Student: The target is a YlxR domain-containing protein from Kocuria: MSADSRRTCIGCRTTEHPDQLVRVVTEPTDSGLRAVVDRDGRLGGRGAWLHPSHECLDSALRRRAFRRAFRAVVDTEAVAPALDALLSTGAAPATGRTSADHSRPRTAARAVRPDR

The starting antibody Fv, with heavy (HC) and light (LC) chains each numbered sequentially, is: VH: EVQLVESGGGLVQPGGSLRLSCAASGFTFSIYSMNWVRQAPGKGLEWVGEIKLGDGDYTTHYAESVKGRFTISRDDSKNSLYLQMNSLKTEDTAVYYCARAYVTDPRVGGVIIVFSPWGQGTTVTVSS VL: DIVMTQTPLSLSVTPGQPASISCKSSQSLLDSYGYTLLNWVLQKPGQSPQRLIYEASKRFSGVPDRFSGSGSGTDFTLKISRVEAEDVGVYYCMQNRIPRTFGQGTKLEIK

Backbone model:
Amino acid sequence: MSADSRRTCIGCRTTEHPDQLVRVVTEPTDSGLRAVVDRDGRLGGRGAWLHPSHECLDSALRRRAFRRAFRAVVDTEAVAPALDALLSTGAAPATGRTSADHSRPRTAARAVRPDR
Amino acid sequence: EVQLVESGGGLVQPGGSLRLSCAASGFTFSIYSMNWVRQAPGKGLEWVGEIKLGDGDYTTHYAESVKGRFTISRDDSKNSLYLQMNSLKTEDTAVYYCARAYVTDPRVGGVIIVFSPWGQGTTVTVSS
Amino acid sequence: DIVMTQTPLSLSVTPGQPASISCKSSQSLLDSYGYTLLNWVLQKPGQSPQRLIYEASKRFSGVPDRFSGSGSGTDFTLKISRVEAEDVGVYYCMQNRIPRTFGQGTKLEIK
Repeated sequence: MSADSRRTCIGCRTTEHPDQLVRVVTEPTDSGLRAVVDRDGRLGGRGAWLHPSHECLDSALRRRAFRRAFRAVVDTEAVAPALDALLSTGAAPATGRTSADHSRPRTAARAVRPDR
Repeated sequence: EVQLVESGGGLVQPGGSLRLSCAASGFTFSIYSMNWVRQAPGKGLEWVGEIKLGDGDYTTHYAESVKGRFTISRDDSKNSLYLQMNSLKTEDTAVYYCARAYVTDPRVGGVIIVFSPWGQGTTVTVSS
Repeated sequence: DIVMTQTPLSLSVTPGQPASISCKSSQSLLDSYGYTLLNWVLQKPGQSPQRLIYEASKRFSGVPDRFSGSGSGTDFTLKISRVEAEDVGVYYCMQNRIPRTFGQGTKLEIK
């Protein structure tokens, strides 16, 4: 197993493959730093890793883990809604189990690469 | 069910004090910033203040009309938000709502704050 | 403080007719990332306020598409293309900078 590819969740402190976690970075604002979820993996700077769950976010906030990871006071109010958006898209739709019949759709779908 | 329930309103004399509570249920309270908004009888909505999260040092901000007299606090272990109101004036007479701050843009960039949900409100009357 | 000015303050509309509400801010609500920090809130009679539109023009889930918001910078408009009885209430614009401020409200009634 390759430990070099793994990351530690700042909430529960469990080490995982990066595809099990989301990356959180900071961005400057007029009033200081804001924590944002780096959905596409395109943001620079210091990153922290988190399970996309309210439980892990709660644990991180209770321990001030973002403040420690970023070495600054940071506004984390955008993190929960970003996780909610990810959890919403990950929820099985009501129609989710008709897997079979069609092989893939033929219409040109714009390829969207989720970037973690 | 996501709910906010305010309590602690009542009748108080000018110069008095009152403490409002807001009980949260159905969501993880600690991960959301919280706000107080008030509405005087027959008047519009007025933002009172906000309290941020633990990694933001529970920083608070207040409307000028209440600064120095009102204190917002929270207890994440009790899923509760508080408004301590001191040196009350007749113009503080209002229905007081608590509201959860919800950011609707999960992408990098600006923050769009929406208040959802709101509580049912608790009435504060300041009169002689 | 950013002053939010709504016009009109009261509006009486025949059912099925359109309504339009203006909101002007004393400062630009465009942030450095290009987001417009303007929301619309509805308070129906006897109820707590509820969310309606965010970022000037984006409807929340469950908001009918007869509601539309537009504008940028300092001038914003909420339109209802065909007013229904359930639309009665007071409409507020709210800006998101600190300290947050609301417009005075526009009371929509059915005639």

Tutor: All the structures and binding effects we discuss are computed rather than measured.

Student: Is the mutant with HC G54I and HC V111A a tighter or looser binder than the start?

Tutor: Tighter, by prediction, so it becomes the baseline. In CDR-H2, HC G54 offers only a backbone hydrogen bond to target R64. With the binder repositioned, isoleucine bonds through its backbone to target R67 and rests against D75. HC 111, in CDR-H3, touches target R34 either way. The added side chain may fill empty space, but neither substitution is isolated.

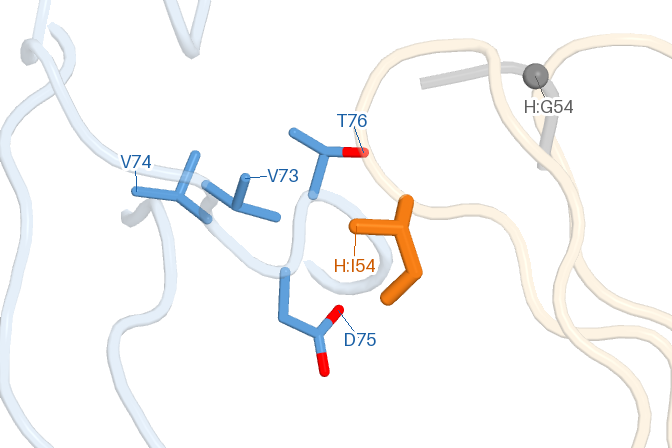
HC G54I beside target V73 to T76, with the old side chain gray, the new one orange and target residues blue. Here and below, any dashes link polar atoms that lie close in one sampled model; a bond that most other predictions lack is treated as absent in the text.

Student: Would you keep or drop HC I54D with HC V103I?

Tutor: Drop it; predicted binding suffers badly. Aspartate retains the backbone bond to target R67 but brings a negative charge near target D75, suggesting repulsion. HC 103, in CDR-H3, still contacts target P81, while HC K52 loses its salt bridge to target E77.

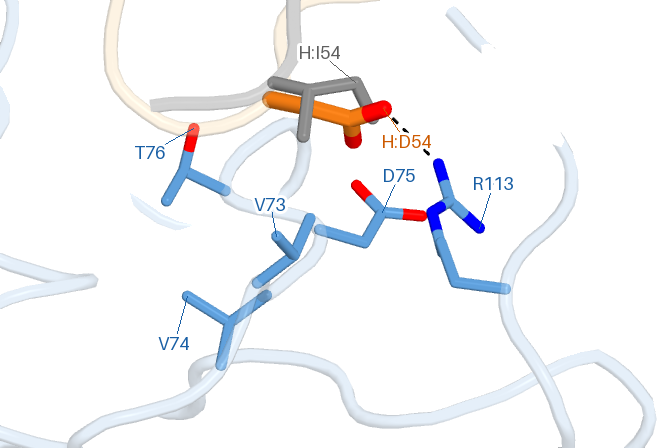
HC I54D with target V73 to T76 and R113.

Student: What's the likely effect of HC Y32L with LC D31H?

Tutor: Likely a large loss in binding. In CDR-H1, leucine preserves the tyrosine's contacts with target A80 and P81 but has no hydroxyl to bond with D84. LC 31, in CDR-L1, only grazes the target in either form. The missing bond may matter, as may the CDR-H3 contacts lost as the binder moves.

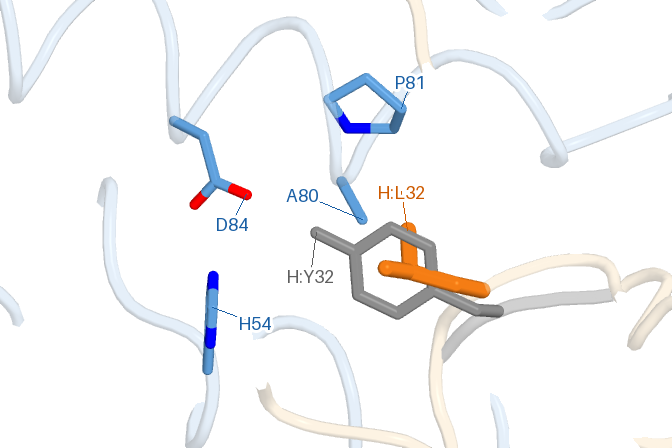
HC Y32L with target H54, A80, P81 and D84.

Student: What do HC D105V and HC I113Y do to binding?

Tutor: They strengthen it in the model, and both join the baseline. In CDR-H3, HC D105 has no consistent partner, whereas valine lies against target R34 and V36. HC 113 trades packing against target E77 for glancing contacts, and HC Y102 gains a hydrogen bond to target D84. A nonpolar group plausibly suits target V36 and the hydrocarbon stem of R34, though either substitution could contribute.

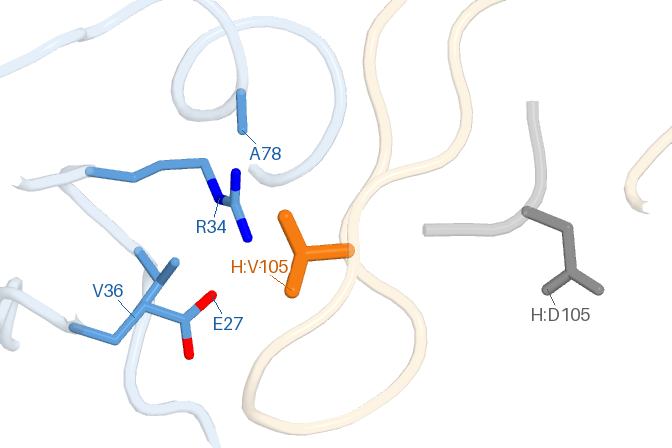
HC D105V with target E27, R34, V36 and A78.

Student: Does HC D55W with HC V105F raise, lower or preserve binding?

Tutor: It lowers predicted binding sharply. HC D55, in CDR-H2, nestles among target R64, F66 and R67, hydrogen-bonding to the backbone of the latter two and forming a salt bridge with R67. Tryptophan is bulky and uncharged, and phenylalanine might crowd target R34 and V36. The mutant cannot be placed reliably, so these explanations are inferences.

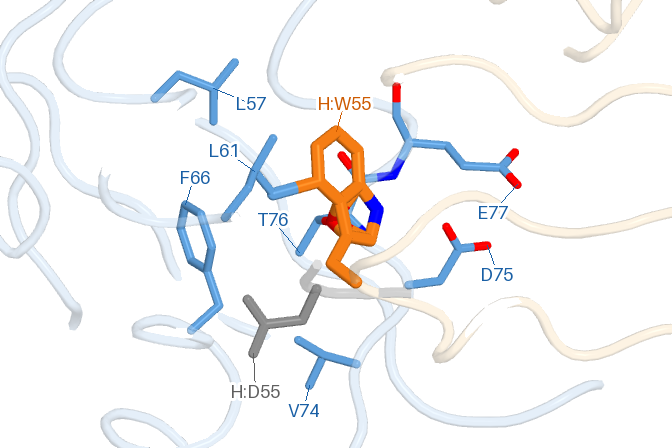
HC D55W with target L57, L61, F66 and V74 to E77.

Student: Can HC D55W paired with LC Y33W out-bind the baseline?

Tutor: No, it is predicted to fall far short. LC Y33, in CDR-L1, leans on target P28 and T29 and bonds to the P28 backbone. With no trustworthy arrangement for the mutant, its contacts are unknown. Suspicion falls on HC D55W, which it shares with the previous mutant.

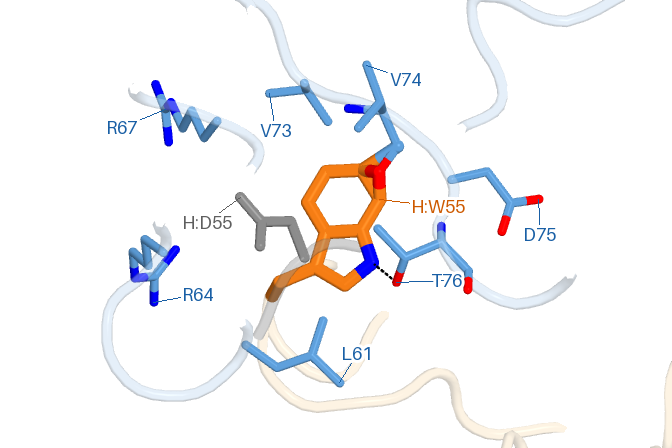
HC D55W with target L61, R64, R67 and V73 to T76.

Student: Relative to the baseline, is HC L53N with LC Y33V tighter or looser?

Tutor: Much looser, as computed. HC L53, in CDR-H2, makes a hydrophobic contact with target L61, which polar asparagine probably suits less well. Valine at LC 33 cannot supply the tyrosine's hydrogen bond. The mutant's placement is uncertain, and either change could be responsible.

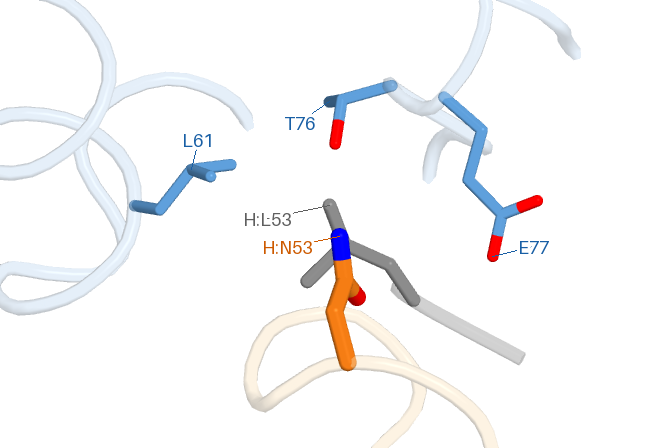
HC L53N with target L61, T76 and E77.

Student: Would you keep or drop HC I54G with HC A111V?

Tutor: Drop it; modelled binding suffers greatly. This restores both starting residues. Glycine gives up contact with target D75, and its backbone bond returns from target R67 to R64. Valine sits more firmly against target R34, but HC L53 leaves target L61. The result supports the earlier pair without separating its members.

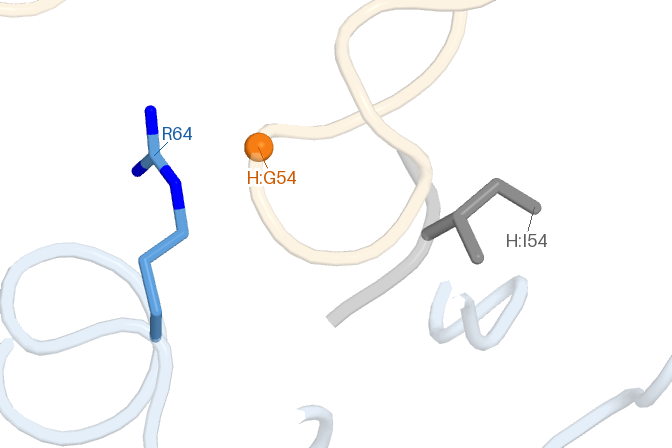
HC I54G with target R64.

Student: What's the likely effect of HC G56Y with HC A101V?

Tutor: Likely a gain, and both enter the baseline. HC G56, in CDR-H2, has just a backbone bond to target R64. Tyrosine lies along target V73, V74 and D75, bonds to the backbone of target S31, and pairs backbone to backbone with V74. HC 101, in CDR-H3, goes from brushing target E77 to having no stable contact. The ring's broad footprint seems the likelier explanation, although valine could act indirectly.

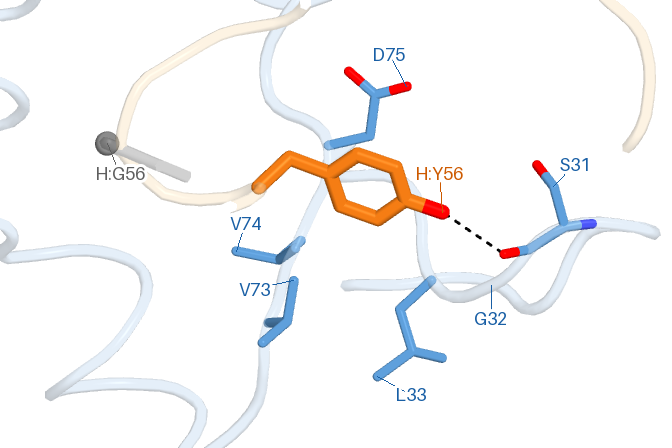
HC G56Y with target S31 to L33 and V73 to D75.

Student: What do HC I31V and HC T104Y do to binding?

Tutor: Nothing notable; predicted binding holds steady, and the baseline stays. In CDR-H1, valine reaches the same target residues as isoleucine: H54, L57, D58, L61 and A80. This helical patch apparently accepts either branched hydrophobic residue. In CDR-H3, HC T104 skims target P81, and tyrosine finds no lasting partner.

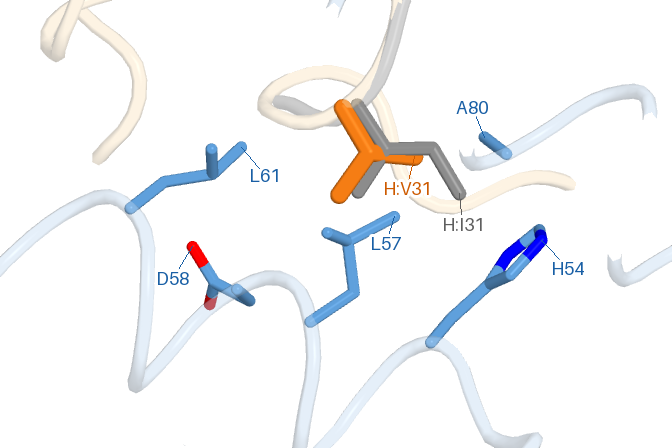
HC I31V with target H54, L57, D58, L61 and A80.

Student: Does HC Y102G with LC Y33R raise, lower or preserve binding?

Tutor: It preserves it in the model, so neither is adopted. Glycine in CDR-H3 gives up the hydrogen bond to target D84 and most contact with P81. LC Y33 only brushes target P28 in this baseline, whereas arginine forms a salt bridge with target E27. HC Y32 also picks up a bond to target D84, so gains may offset losses.

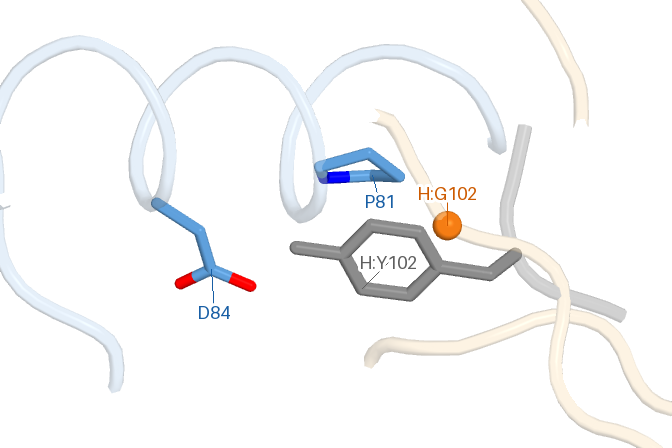
HC Y102G with target P81 and D84.

Student: Can HC Y102I with HC V108G out-bind the baseline?

Tutor: No, the prediction is a tie, and the baseline stands. Isoleucine still meets target P81 but loses the bond to D84. Further along CDR-H3, glycine gives up the valine's contact with target L43. Those interactions may be dispensable, or balanced by new ones such as a hydrogen bond from HC T28 to target H54.

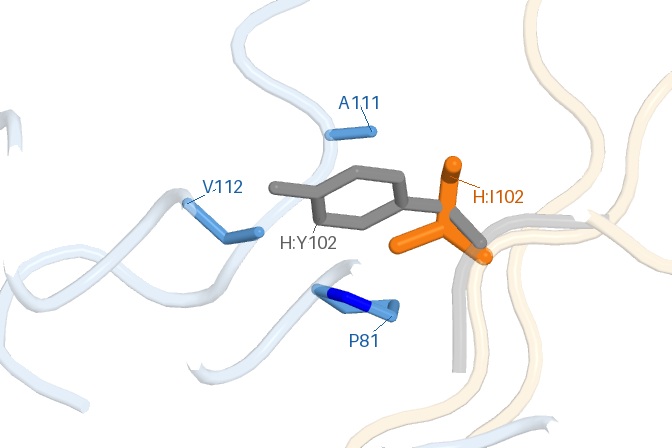
HC Y102I with target P81, A111 and V112.

Student: Is HC D55S with HC V103Y tighter or looser than the baseline?

Tutor: Far looser, by prediction. Serine touches target L61 in place of the aspartate's network with target R64, F66, R67 and V74. Neighbouring HC Y56 also loses its backbone bond to target V74. Tyrosine at HC 103 adds a hydrogen bond to target E77 and contact with P81, seemingly too little to offset the disturbance in CDR-H2.

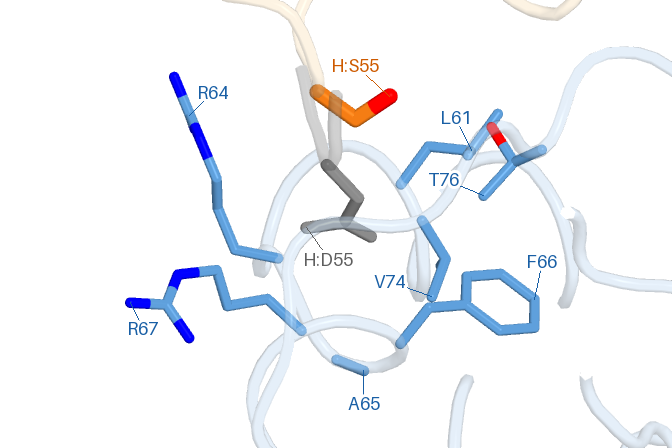
HC D55S with target L61, R64 to R67 and V74.

Student: Would you keep or drop HC D55E with HC Y113N?

Tutor: Drop it; expected binding falls steeply. Glutamate keeps the charge and still meets target R64, F66 and R67, but lacks the bonds to the F66 and V74 backbones. Asparagine gains a hydrogen bond to target E77, while HC K52 loses packing against target D75 and E77, and acidic HC E50 comes near E77. Perhaps the longer side chain displaces the loop, making charge alone insufficient.

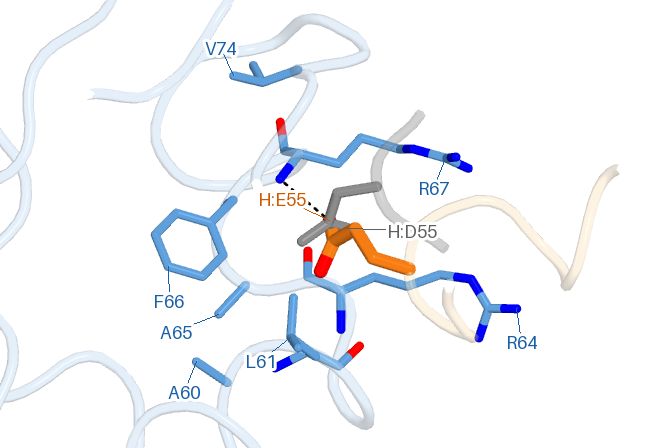
HC D55E with target L61, R64 to R67 and V74.

Student: What's the likely effect of HC Y56G with HC V103I?

Tutor: Likely a large loss. Glycine forfeits the contacts with target S31 and V73 to D75, returning to a backbone bond with R64. HC 103 touches target E77 and A78 in both forms. Losing the ring is the more visible cause, but HC V103I also appears in an earlier poor mutant, so it may share the blame.

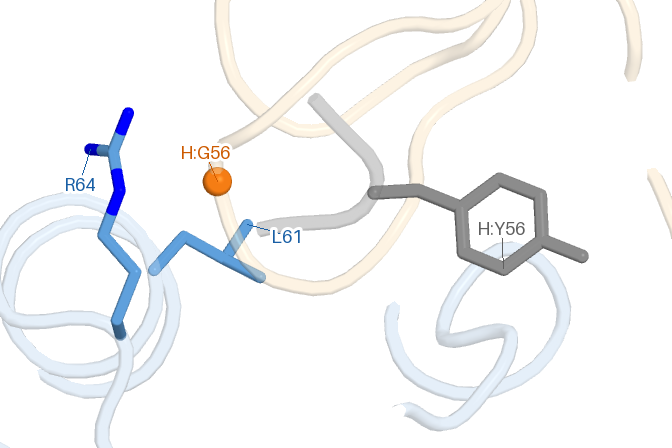
HC Y56G with target L61 and R64.

Student: What do HC D55L and HC Y113L do to binding?

Tutor: They weaken it greatly, as modelled, and no dependable structure of the complex emerges. Leucine resembles aspartate in shape, but its side chain can neither bond to the target F66 backbone nor complement the nearby arginines. HC Y113 only grazes target R34 and E77, which makes HC 55 the stronger suspect.

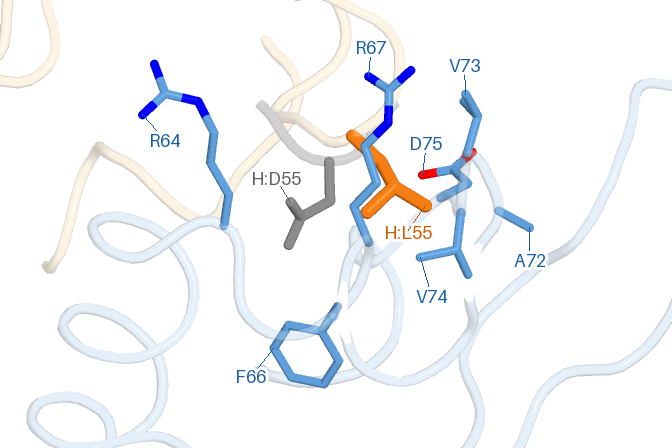
HC D55L with target R64, F66, R67 and A72 to D75.

Student: Which design comes out best overall?

Tutor: The one carrying HC G54I, G56Y, A101V, D105V, V111A and I113Y, with LC unchanged. It is predicted to bind far better than the start, and its interface is modelled with confidence. Its sequence is: VH: EVQLVESGGGLVQPGGSLRLSCAASGFTFSIYSMNWVRQAPGKGLEWVGEIKLIDYDYTTHYAESVKGRFTISRDDSKNSLYLQMNSLKTEDTAVYYCARVYVTVPRVGGAIYVFSPWGQGTTVTVSS VL: DIVMTQTPLSLSVTPGQPASISCKSSQSLLDSYGYTLLNWVLQKPGQSPQRLIYEASKRFSGVPDRFSGSGSGTDFTLKISRVEAEDVGVYYCMQNRIPRTFGQGTKLEIK

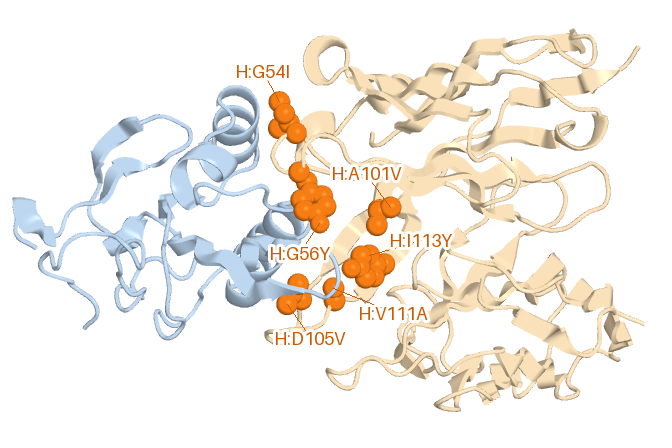
The final complex, with the target pale blue, the binder pale orange and side chains that differ from the start as orange spheres.

Student: What does this target want from a binder?

Tutor: The predictions favor a CDR-H2 fitted closely against target L61 to R67 and V73 to E77. That means lysine at HC 52 for target D75 and E77, hydrophobic residues at HC 53 and 54, a short acidic side chain at HC 55, tyrosine at HC 56, and aspartate at HC 57 for target R67. Around it, they favor branched hydrophobic residues at HC 31, facing target L57 and L61, and at HC 105, facing target R34 and V36, with HC Y32 and V103 retained. HC 102, 104 and 108 look more forgiving.

Because the substitutions come in pairs, these individual preferences are inferred. The predictions argue against negative charge at HC 54, glycine at HC 54 or 56, and, most consistently, replacing HC D55.